# Substitutions in a nanobody designed against a TF-B3 domain-containing protein

The target is a TF-B3 domain-containing protein from Malvaceae.

Target sequence: MENSGARNKKIKAEHDDINDPWCIKKKLCQSDISGGLSRLLLGSDCVESHILPFWNDDQIAKIKEGLPVTVLDCNTMTEHEMVFKKWNNGANVLMKNWVNDFVKRRELKLGDEIGLFWDNHCSIFKFAVLDQAAS

Starting nanobody, numbered sequentially along the chain: QVQLQESGGGLVQAGGSLRLSCAVSGIDFSKSLLYWYRQAPGKQRELVAIITLSNKTRYADSAKGRFTISRDNTKNTVYLQMDNLKPEDTAVYYCNAFNLLRQYWGQGTQVTVSS

A model of the two together, with the target as the first chain:
Amino acid sequence: MENSGARNKKIKAEHDDINDPWCIKKKLCQSDISGGLSRLLLGSDCVESHILPFWNDDQIAKIKEGLPVTVLDCNTMTEHEMVFKKWNNGANVLMKNWVNDFVKRRELKLGDEIGLFWDNHCSIFKFAVLDQAAS
Amino acid sequence: QVQLQESGGGLVQAGGSLRLSCAVSGIDFSKSLLYWYRQAPGKQRELVAIITLSNKTRYADSAKGRFTISRDNTKNTVYLQMDNLKPEDTAVYYCNAFNLLRQYWGQGTQVTVSS
């Protein structure tokens, strides 16, 4: 493949659409929408394969008590402070402010598909609504 | 449309300083992640520095302590202050912005550090 970006003399910026980076794609279930739990449940395979390998020992040590994380909503470009936690039953969750900052703010509903991944360059999670459930 | 225009490159002696600027239009600059990358001849493009929407910064090991990324949301401009330049810093420097699931690239500006 040729060296592409160096040859462009136009004032218009070149862009690349994001490849499908979403290691976590999830259709929201009722427990993700319920205000009482206020958490997004994350699949263990994706967490172990695509998140934990980027975290240092101090970060890993904190996931049982709750690791503070920033989540960027890429549809709105807003930052939200949350907590990544591994519960005693082994479940991996994003919690704290999930209902207020996402479910209520984005009007998320049962069956909506969301995407999430850890961007190690920025040290943040990136979130998007990938598909809205039909009404 | 989206435009990223780098400036401030040039020839400088080792130990010198340069300040790169990247003027951005066509996207909401204050809601963008901003990056500097560089590419030396025969090498792959590498990340140099990042500044987030909340002004948190990260640097490649080669840049720590010598380079400073900053942003001015009133001028829609991101900067790279490069101090104590070394010949190995010679490269084309590229501005990059992430906004609404897209990354945008500037055309690059040449930095050449002579001994």
């Amino acid at each position: 493949m040729e060296n592409s970006g160096a040859r462009n003399k136009k004032i218009k910026a070149e862009h690349d659409d994001i490849n499908d980076p979403w290691c976590i794609k999830k259709k929201l279930c009722q427990s993700d929408i319920s205000g009482g739990l206020s958490r997004l449940l994350l699949g263990s395979d994706c967490v172990e394969s695509h998140i934990l390998p980027f975290w240092n020992d101090d970060q890993i040590a904190k996931i049982k008590e709750g690791l503070p994380v920033t989540v960027l909503d890429c549809n709105t470009m807003t930052e939200h402070e949350m907590v990544f936690k591994k519960w005693n039953n082994g479940a991996n969750v994003l919690m704290k402010n999930w209902v207020n900052d996402f479910v209520k703010r984005r009007e998320l509903k049962l069956g909506d598909e969301i995407g999430l991944f850890w961007d190690n360059h920025c040290s943040i999670f990136k979130f998007a609504v990938l598909d809205q459930a039909a009404s | 449309q989206v435009q990223l225009q780098e400036s401030g490159g040039g020839l400088v002696q080792a130990g010198g300083s340069l300040r790169l600027s990247c003027a951005v239009s066509g996207i909401d600059f204050s809601k963008s992640l901003l990056y500097w990358y560089r590419q030396a001849p025969g090498k792959q493009r590498e990340l140099v520095a990042i500044i987030t929407l909340s002004n948190k910064t990260r640097y490649a090991d080669s840049a720590k302590g010598r380079f400073t990324i900053s942003r001015d949301n009133t001028k829609n401009t991101v900067y790279l202050q490069m101090d104590n330049l070394k010949p190995e810093d010679t490269a084309v420097y590229y501005c990059n912005a992430f906004n609404l699931l897209r990354q945008y690239w500037g055309q690059g500006t040449q930095v050449t550090v002579s001994s």

All structures and binding effects described here are computed, not measured.

## F98D

The binder's Phe98, in CDR3, rests against the target's Ile18, Cys74, Met77 and Lys126. In comparison to the starting design, the F98D mutant shows a large loss of predicted affinity. No reliable binding mode emerges, probably because a short, charged side chain is costly to bury in this largely nonpolar patch. Phe98 stays.

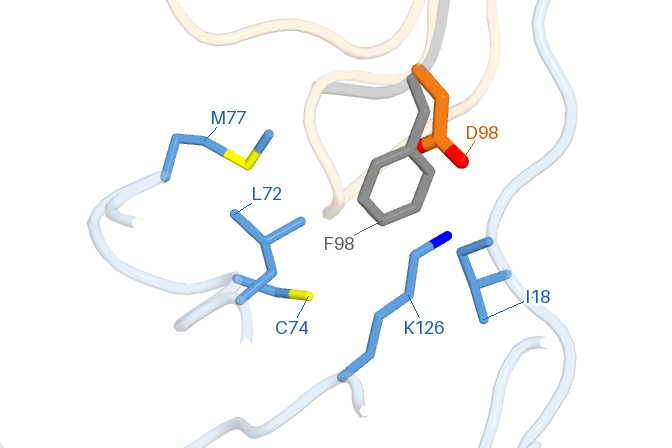
F98D, overlaid on the earlier pose, with the old side chain in gray, the new in orange, and target residues Ile18, Leu72, Cys74, Met77 and Lys126 in blue. Throughout, dashed lines are the polar contacts of just the one model drawn; only those that persist from model to model count as bonds in the text.

## Y104E

Tyr104, in CDR3, lies against the target's His15. If Y104E is made, binding is predicted to be far poorer. The mutant cannot be placed with confidence. Glutamate removes the ring and may be repelled by the target's nearby Glu14. Tyr104 is retained.

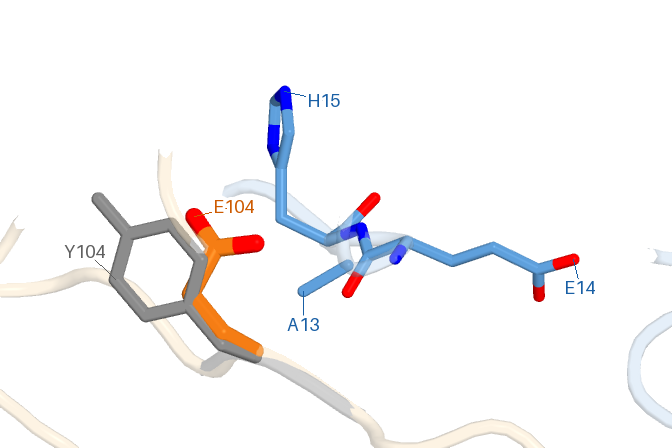
Y104E, overlaid on the earlier pose, beside target residues Ala13, Glu14 and His15.

## N99Y

Asn99, in CDR3, only grazes the target's Met77. One would expect the N99Y mutant to bind much more tightly than the running best. Tyr99 packs against Met77, and the favorable meeting of an aromatic ring and a methionine plausibly explains the gain, although contacts also change in CDR2. This mutant becomes the running best.

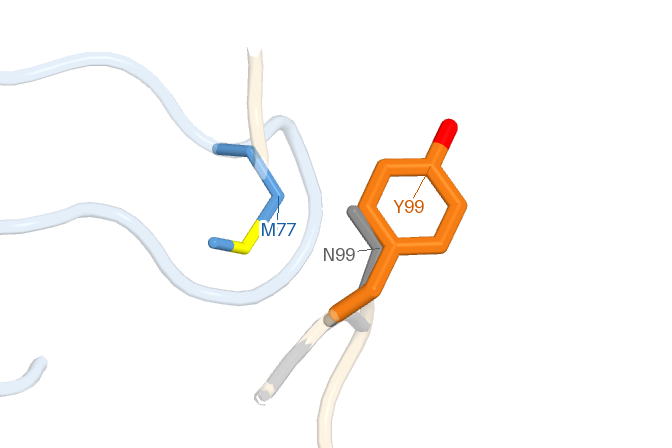
N99Y beside the target's Met77.

## F98L

The substitution F98L replaces the ring that touches the target's Ile18, Cys74, Met77 and Lys126. Its predicted effect is that binding gets much weaker. Leu98 reaches only Met77, which suggests that the site needs the breadth of a ring as well as hydrophobicity. The running best is unchanged.

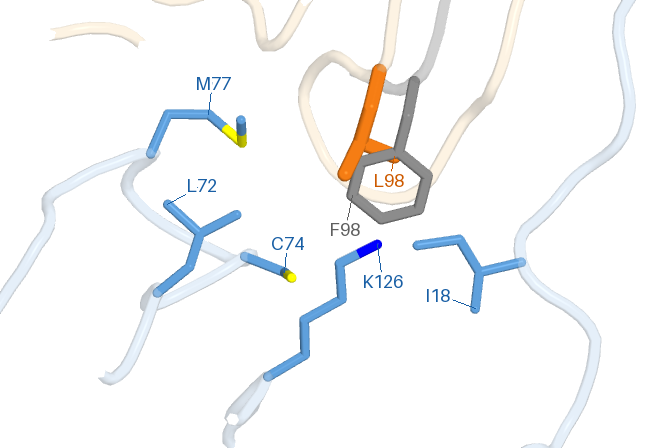
F98L among target residues Ile18, Leu72, Cys74, Met77 and Lys126.

## F98R + Y99I + Y104V

Three CDR3 rings are replaced: Phe98 on the target's patch around Cys74, Tyr99 on its Met77, and Tyr104 on its His15. Relative to the running best, this mutant shows a large loss of predicted affinity. No dependable pose is found. Lost aromatic packing is a plausible cause, but the individual effects cannot be separated, and none of the substitutions is kept.

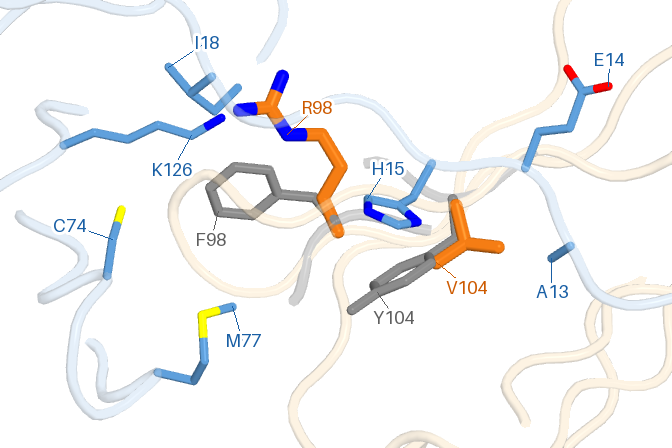
F98R and Y104V, overlaid on the earlier pose, with target residues including His15, Ile18, Cys74, Met77 and Lys126.

## L101N

Leu101, in CDR3, forms a backbone hydrogen bond with the target's Ile18 and touches its Trp22 and Cys74. With L101N, predicted binding is comparable. The pose shifts: Asn101 packs against Cys74 and bonds to its backbone instead, while the binder's Arg102 loses its salt bridge to the target's Asp17. The loop seems able to find an alternative fit, but the running best keeps leucine.

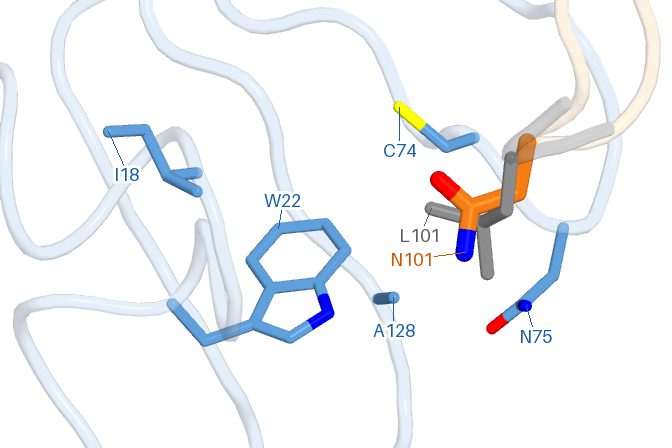
L101N near target residues Ile18, Trp22, Cys74, Asn75 and Ala128.

## T52R

Thr52, in CDR2, makes only marginal contact with the target's Glu79. The T52R mutant is expected to bind more tightly than the running best. Arg52 forms a salt bridge with Glu79 and packs against the target's Ile124, so its length and charge probably supply contacts that this design lacked. T52R is carried forward.

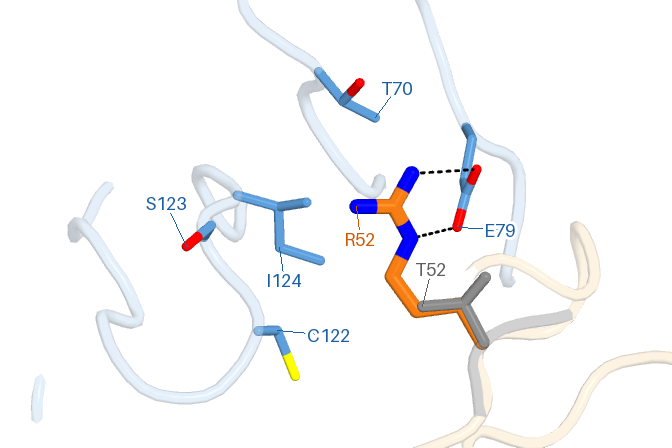
T52R with target residues including Glu79 and Ile124.

## R58I + L101I + Q103Y

In CDR2, Arg58 hydrogen-bonds to the target's Ser123 and His121 backbone. In CDR3, Leu101 touches the target's Trp22, Cys74 and Ala128 and pairs backbones with Ile18, as Gln103 does with Asp16. The predicted effect of R58I + L101I + Q103Y is weaker binding. Ile58 and Ile101 touch only the target's Cys122 and Cys74, respectively, while Tyr103 meets its His15 and bonds to its Lys126. The lost hydrogen bonds may outweigh these new contacts, though no single substitution can be blamed. The running best stands.

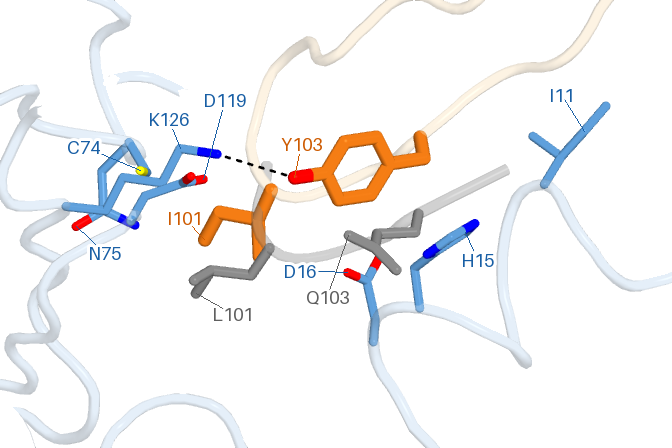
L101I and Q103Y with target residues including His15, Asp16, Cys74 and Lys126.

## R52Y

Arg52 pairs with the target's Glu79 and leans on its Ile124. In comparison to the running best, the R52Y mutant shows a loss of predicted affinity. Tyr52 packs against Ile124 and the target's Cys122, also bonding to the latter's backbone, but this apparently does not make up for the salt bridge. Arg52 remains.

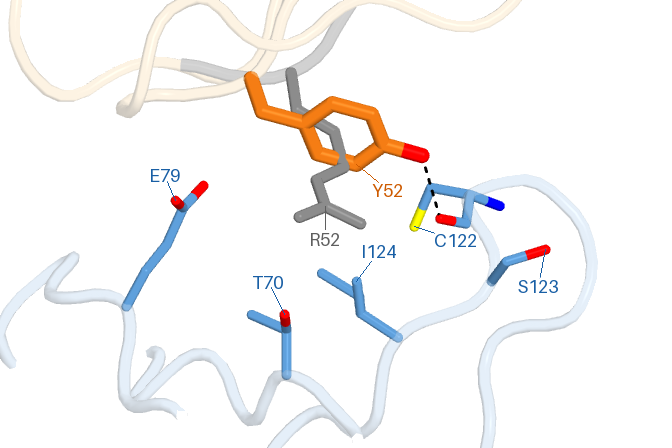
R52Y near target residues Thr70, Glu79, Cys122, Ser123 and Ile124.

## L53N + F98L + L101T

Leu53, in CDR2, touches the target's Glu79, while Phe98 and Leu101 cover its surface around Ile18, Trp22 and Cys74. If L53N + F98L + L101T is made, binding is predicted to be far poorer. Asn53 bonds to the target's Met77 backbone, Leu98 touches only its Lys126, and Thr101 only its Cys74. F98L, already damaging alone, could account for much of the loss. All three are discarded.

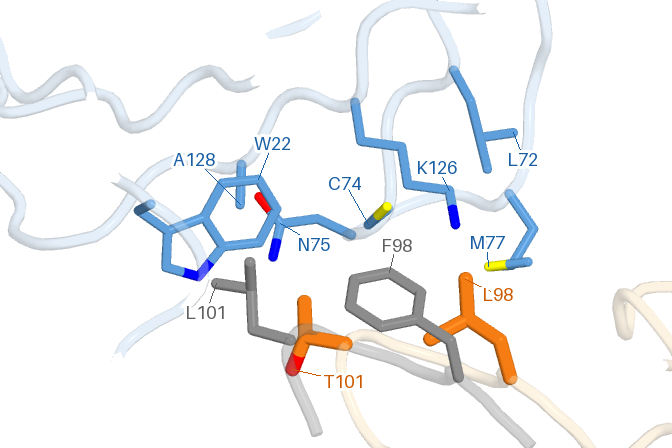
L101T and F98L with target residues including Trp22, Cys74, Met77 and Lys126.

## Y99G

Tyr99 lies against the target's Met77. One would expect the Y99G mutant to bind much more weakly than the running best. Gly99 makes no lasting contact, the pose moves, and the binder's N-terminus loses its hold on the target's Lys12 and Ala13. The ring probably both covers Met77 and steadies CDR3, and it is retained.

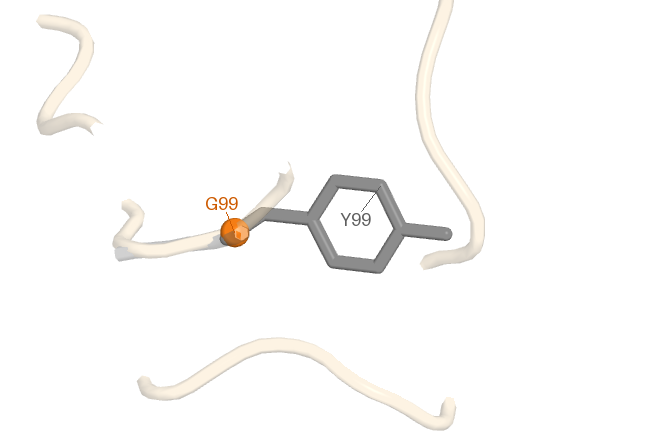
Y99G, with the earlier binder overlaid on the new pose and no target residue close enough to draw.

## L33Y + I50V + R58N

Leu33, in CDR1, touches the target's Leu72. In CDR2, Ile50 contacts the target's His121 and Cys122, and Arg58 its stretch from His121 to Ser123. The predicted effect of L33Y + I50V + R58N is stronger binding. Tyr33 spans the target's Leu72, Glu79, Cys122 and Ile124 and hydrogen-bonds to Glu79. Val50 keeps the Cys122 contact and Asn58 the bond to the His121 backbone, while the binder's Tyr35 gains a bond to the target's Lys126. The broader coverage by Tyr33 is a plausible cause, but it is not tested alone. All three enter the running best.

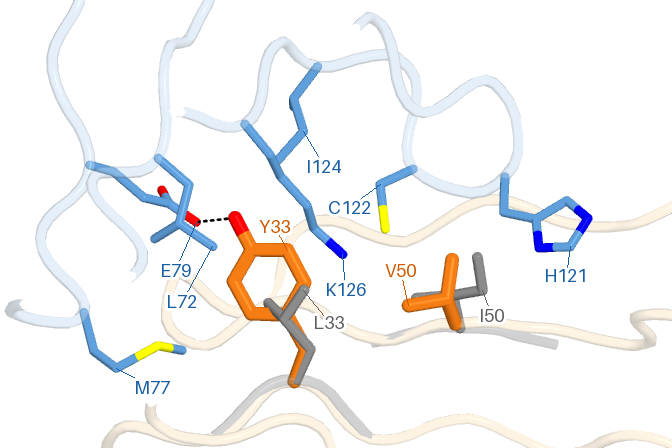
L33Y and I50V with target residues including Leu72, Glu79, His121, Cys122 and Ile124.

## R52T

R52T restores the starting residue in place of the arginine that contacts the target's Glu79 and Ile124. Compared with the running best, this mutant shows essentially no change in predicted affinity. Thr52 scarcely reaches Glu79. The binder's Tyr33 now engages both target residues, which may make the arginine redundant. The running best nevertheless keeps Arg52.

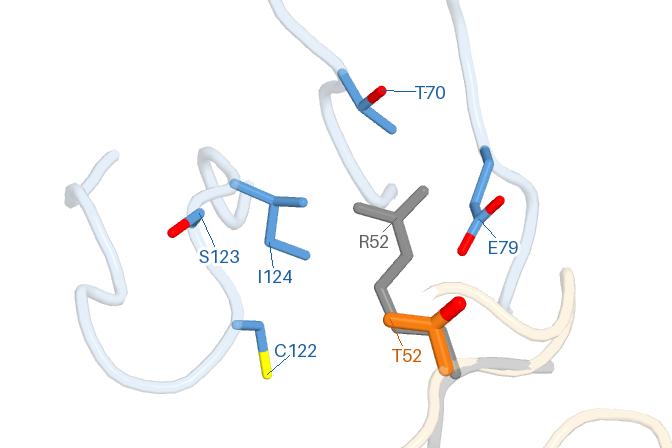
R52T with target residues including Glu79 and Ile124.

## S54G

Ser54, in CDR2, hydrogen-bonds to the target's Glu79. If S54G is made, predicted binding is comparable. Gly54 has no persistent contact, but the binder's Tyr33 and Arg52 may already satisfy the carboxylate. The substitution is not adopted.

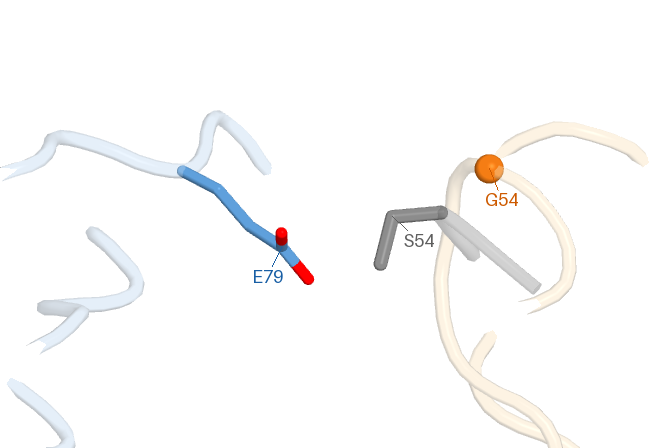
S54G beside the target's Glu79.

## R102T

Arg102, in CDR3, touches the target's His15 and forms a salt bridge with its Asp17. The R102T mutant is expected to bind about as tightly as the running best. Thr102 still touches His15 and hydrogen-bonds to Asp17, suggesting that a neutral polar group suffices here. The running best retains Arg102.

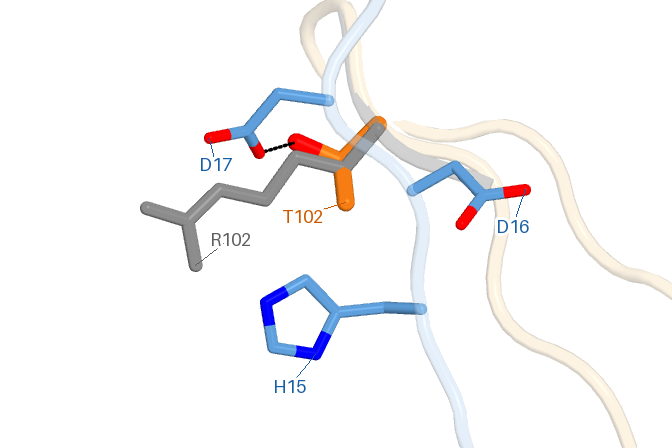
R102T beside target residues His15, Asp16 and Asp17.

## S32N + L100T + L101F

Ser32, in CDR1, brushes the target's Met77. In CDR3, Leu100 rests on the target's Thr76 and Met77, and Leu101 on its Ile18, Trp22 and Cys74. The predicted effect of S32N + L100T + L101F is much weaker binding. Asn32 has no steady partner and Thr100 only skims the surface. Phe101 adds the target's Asn75 and Ala128 but no longer packs against Ile18, and the binder's Tyr35 loses its bond to the target's Lys126. Thinner packing at position 100 or crowding at 101 could be responsible. None of the three is kept.

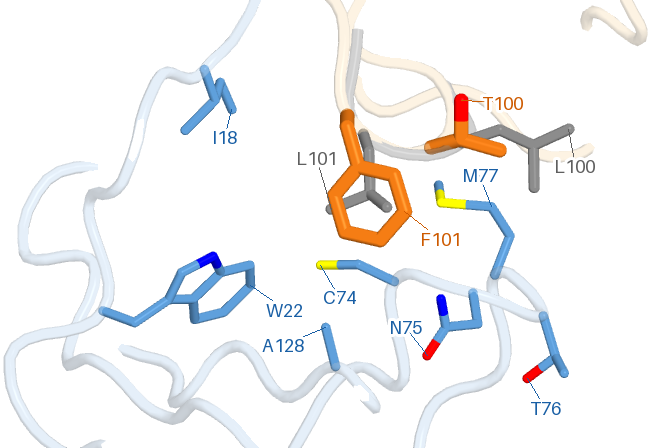
L101F and L100T with target residues including Ile18, Trp22, Cys74, Thr76 and Met77.

## The design carrying L33Y + I50V + T52R + R58N + N99Y

The best design overall has a confidently modelled interface and is predicted to bind far better than the starting nanobody.

Final sequence: QVQLQESGGGLVQAGGSLRLSCAVSGIDFSKSYLYWYRQAPGKQRELVAVIRLSNKTNYADSAKGRFTISRDNTKNTVYLQMDNLKPEDTAVYYCNAFYLLRQYWGQGTQVTVSS

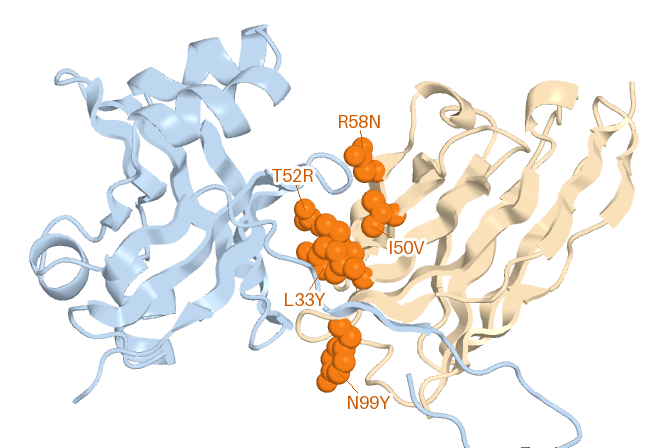
The final complex, with the target in pale blue, the binder in pale orange, and side chains that differ from the start as orange spheres.

## What the target asks of a binder

The predictions favor aromatic side chains in CDR3: phenylalanine at 98 over the target's Ile18, Leu72, Cys74, Met77 and Lys126, tyrosine at 99 against its Met77, and tyrosine at 104 against its His15. Alongside these, the modelled loop and the following framework form backbone hydrogen bonds with the target's segment from Glu14 to Ile18.

Around the target's Glu79 and Ile124, the predictions favor a residue that combines packing with a polar bond. Arg52 provides this, as does Tyr33, introduced together with Val50 and Asn58. In that combined setting, the side-chain bonds of Arg52 and Ser54 are each dispensable. Threonine is also tolerated at 102, and asparagine at 101 with a shift in pose.

The predictions disfavor aspartate or leucine at 98, a return to asparagine or a cut to glycine at 99, glutamate at 104, and tyrosine in place of Arg52. Leu100 is prudent to keep, although its replacement is tested only in combination.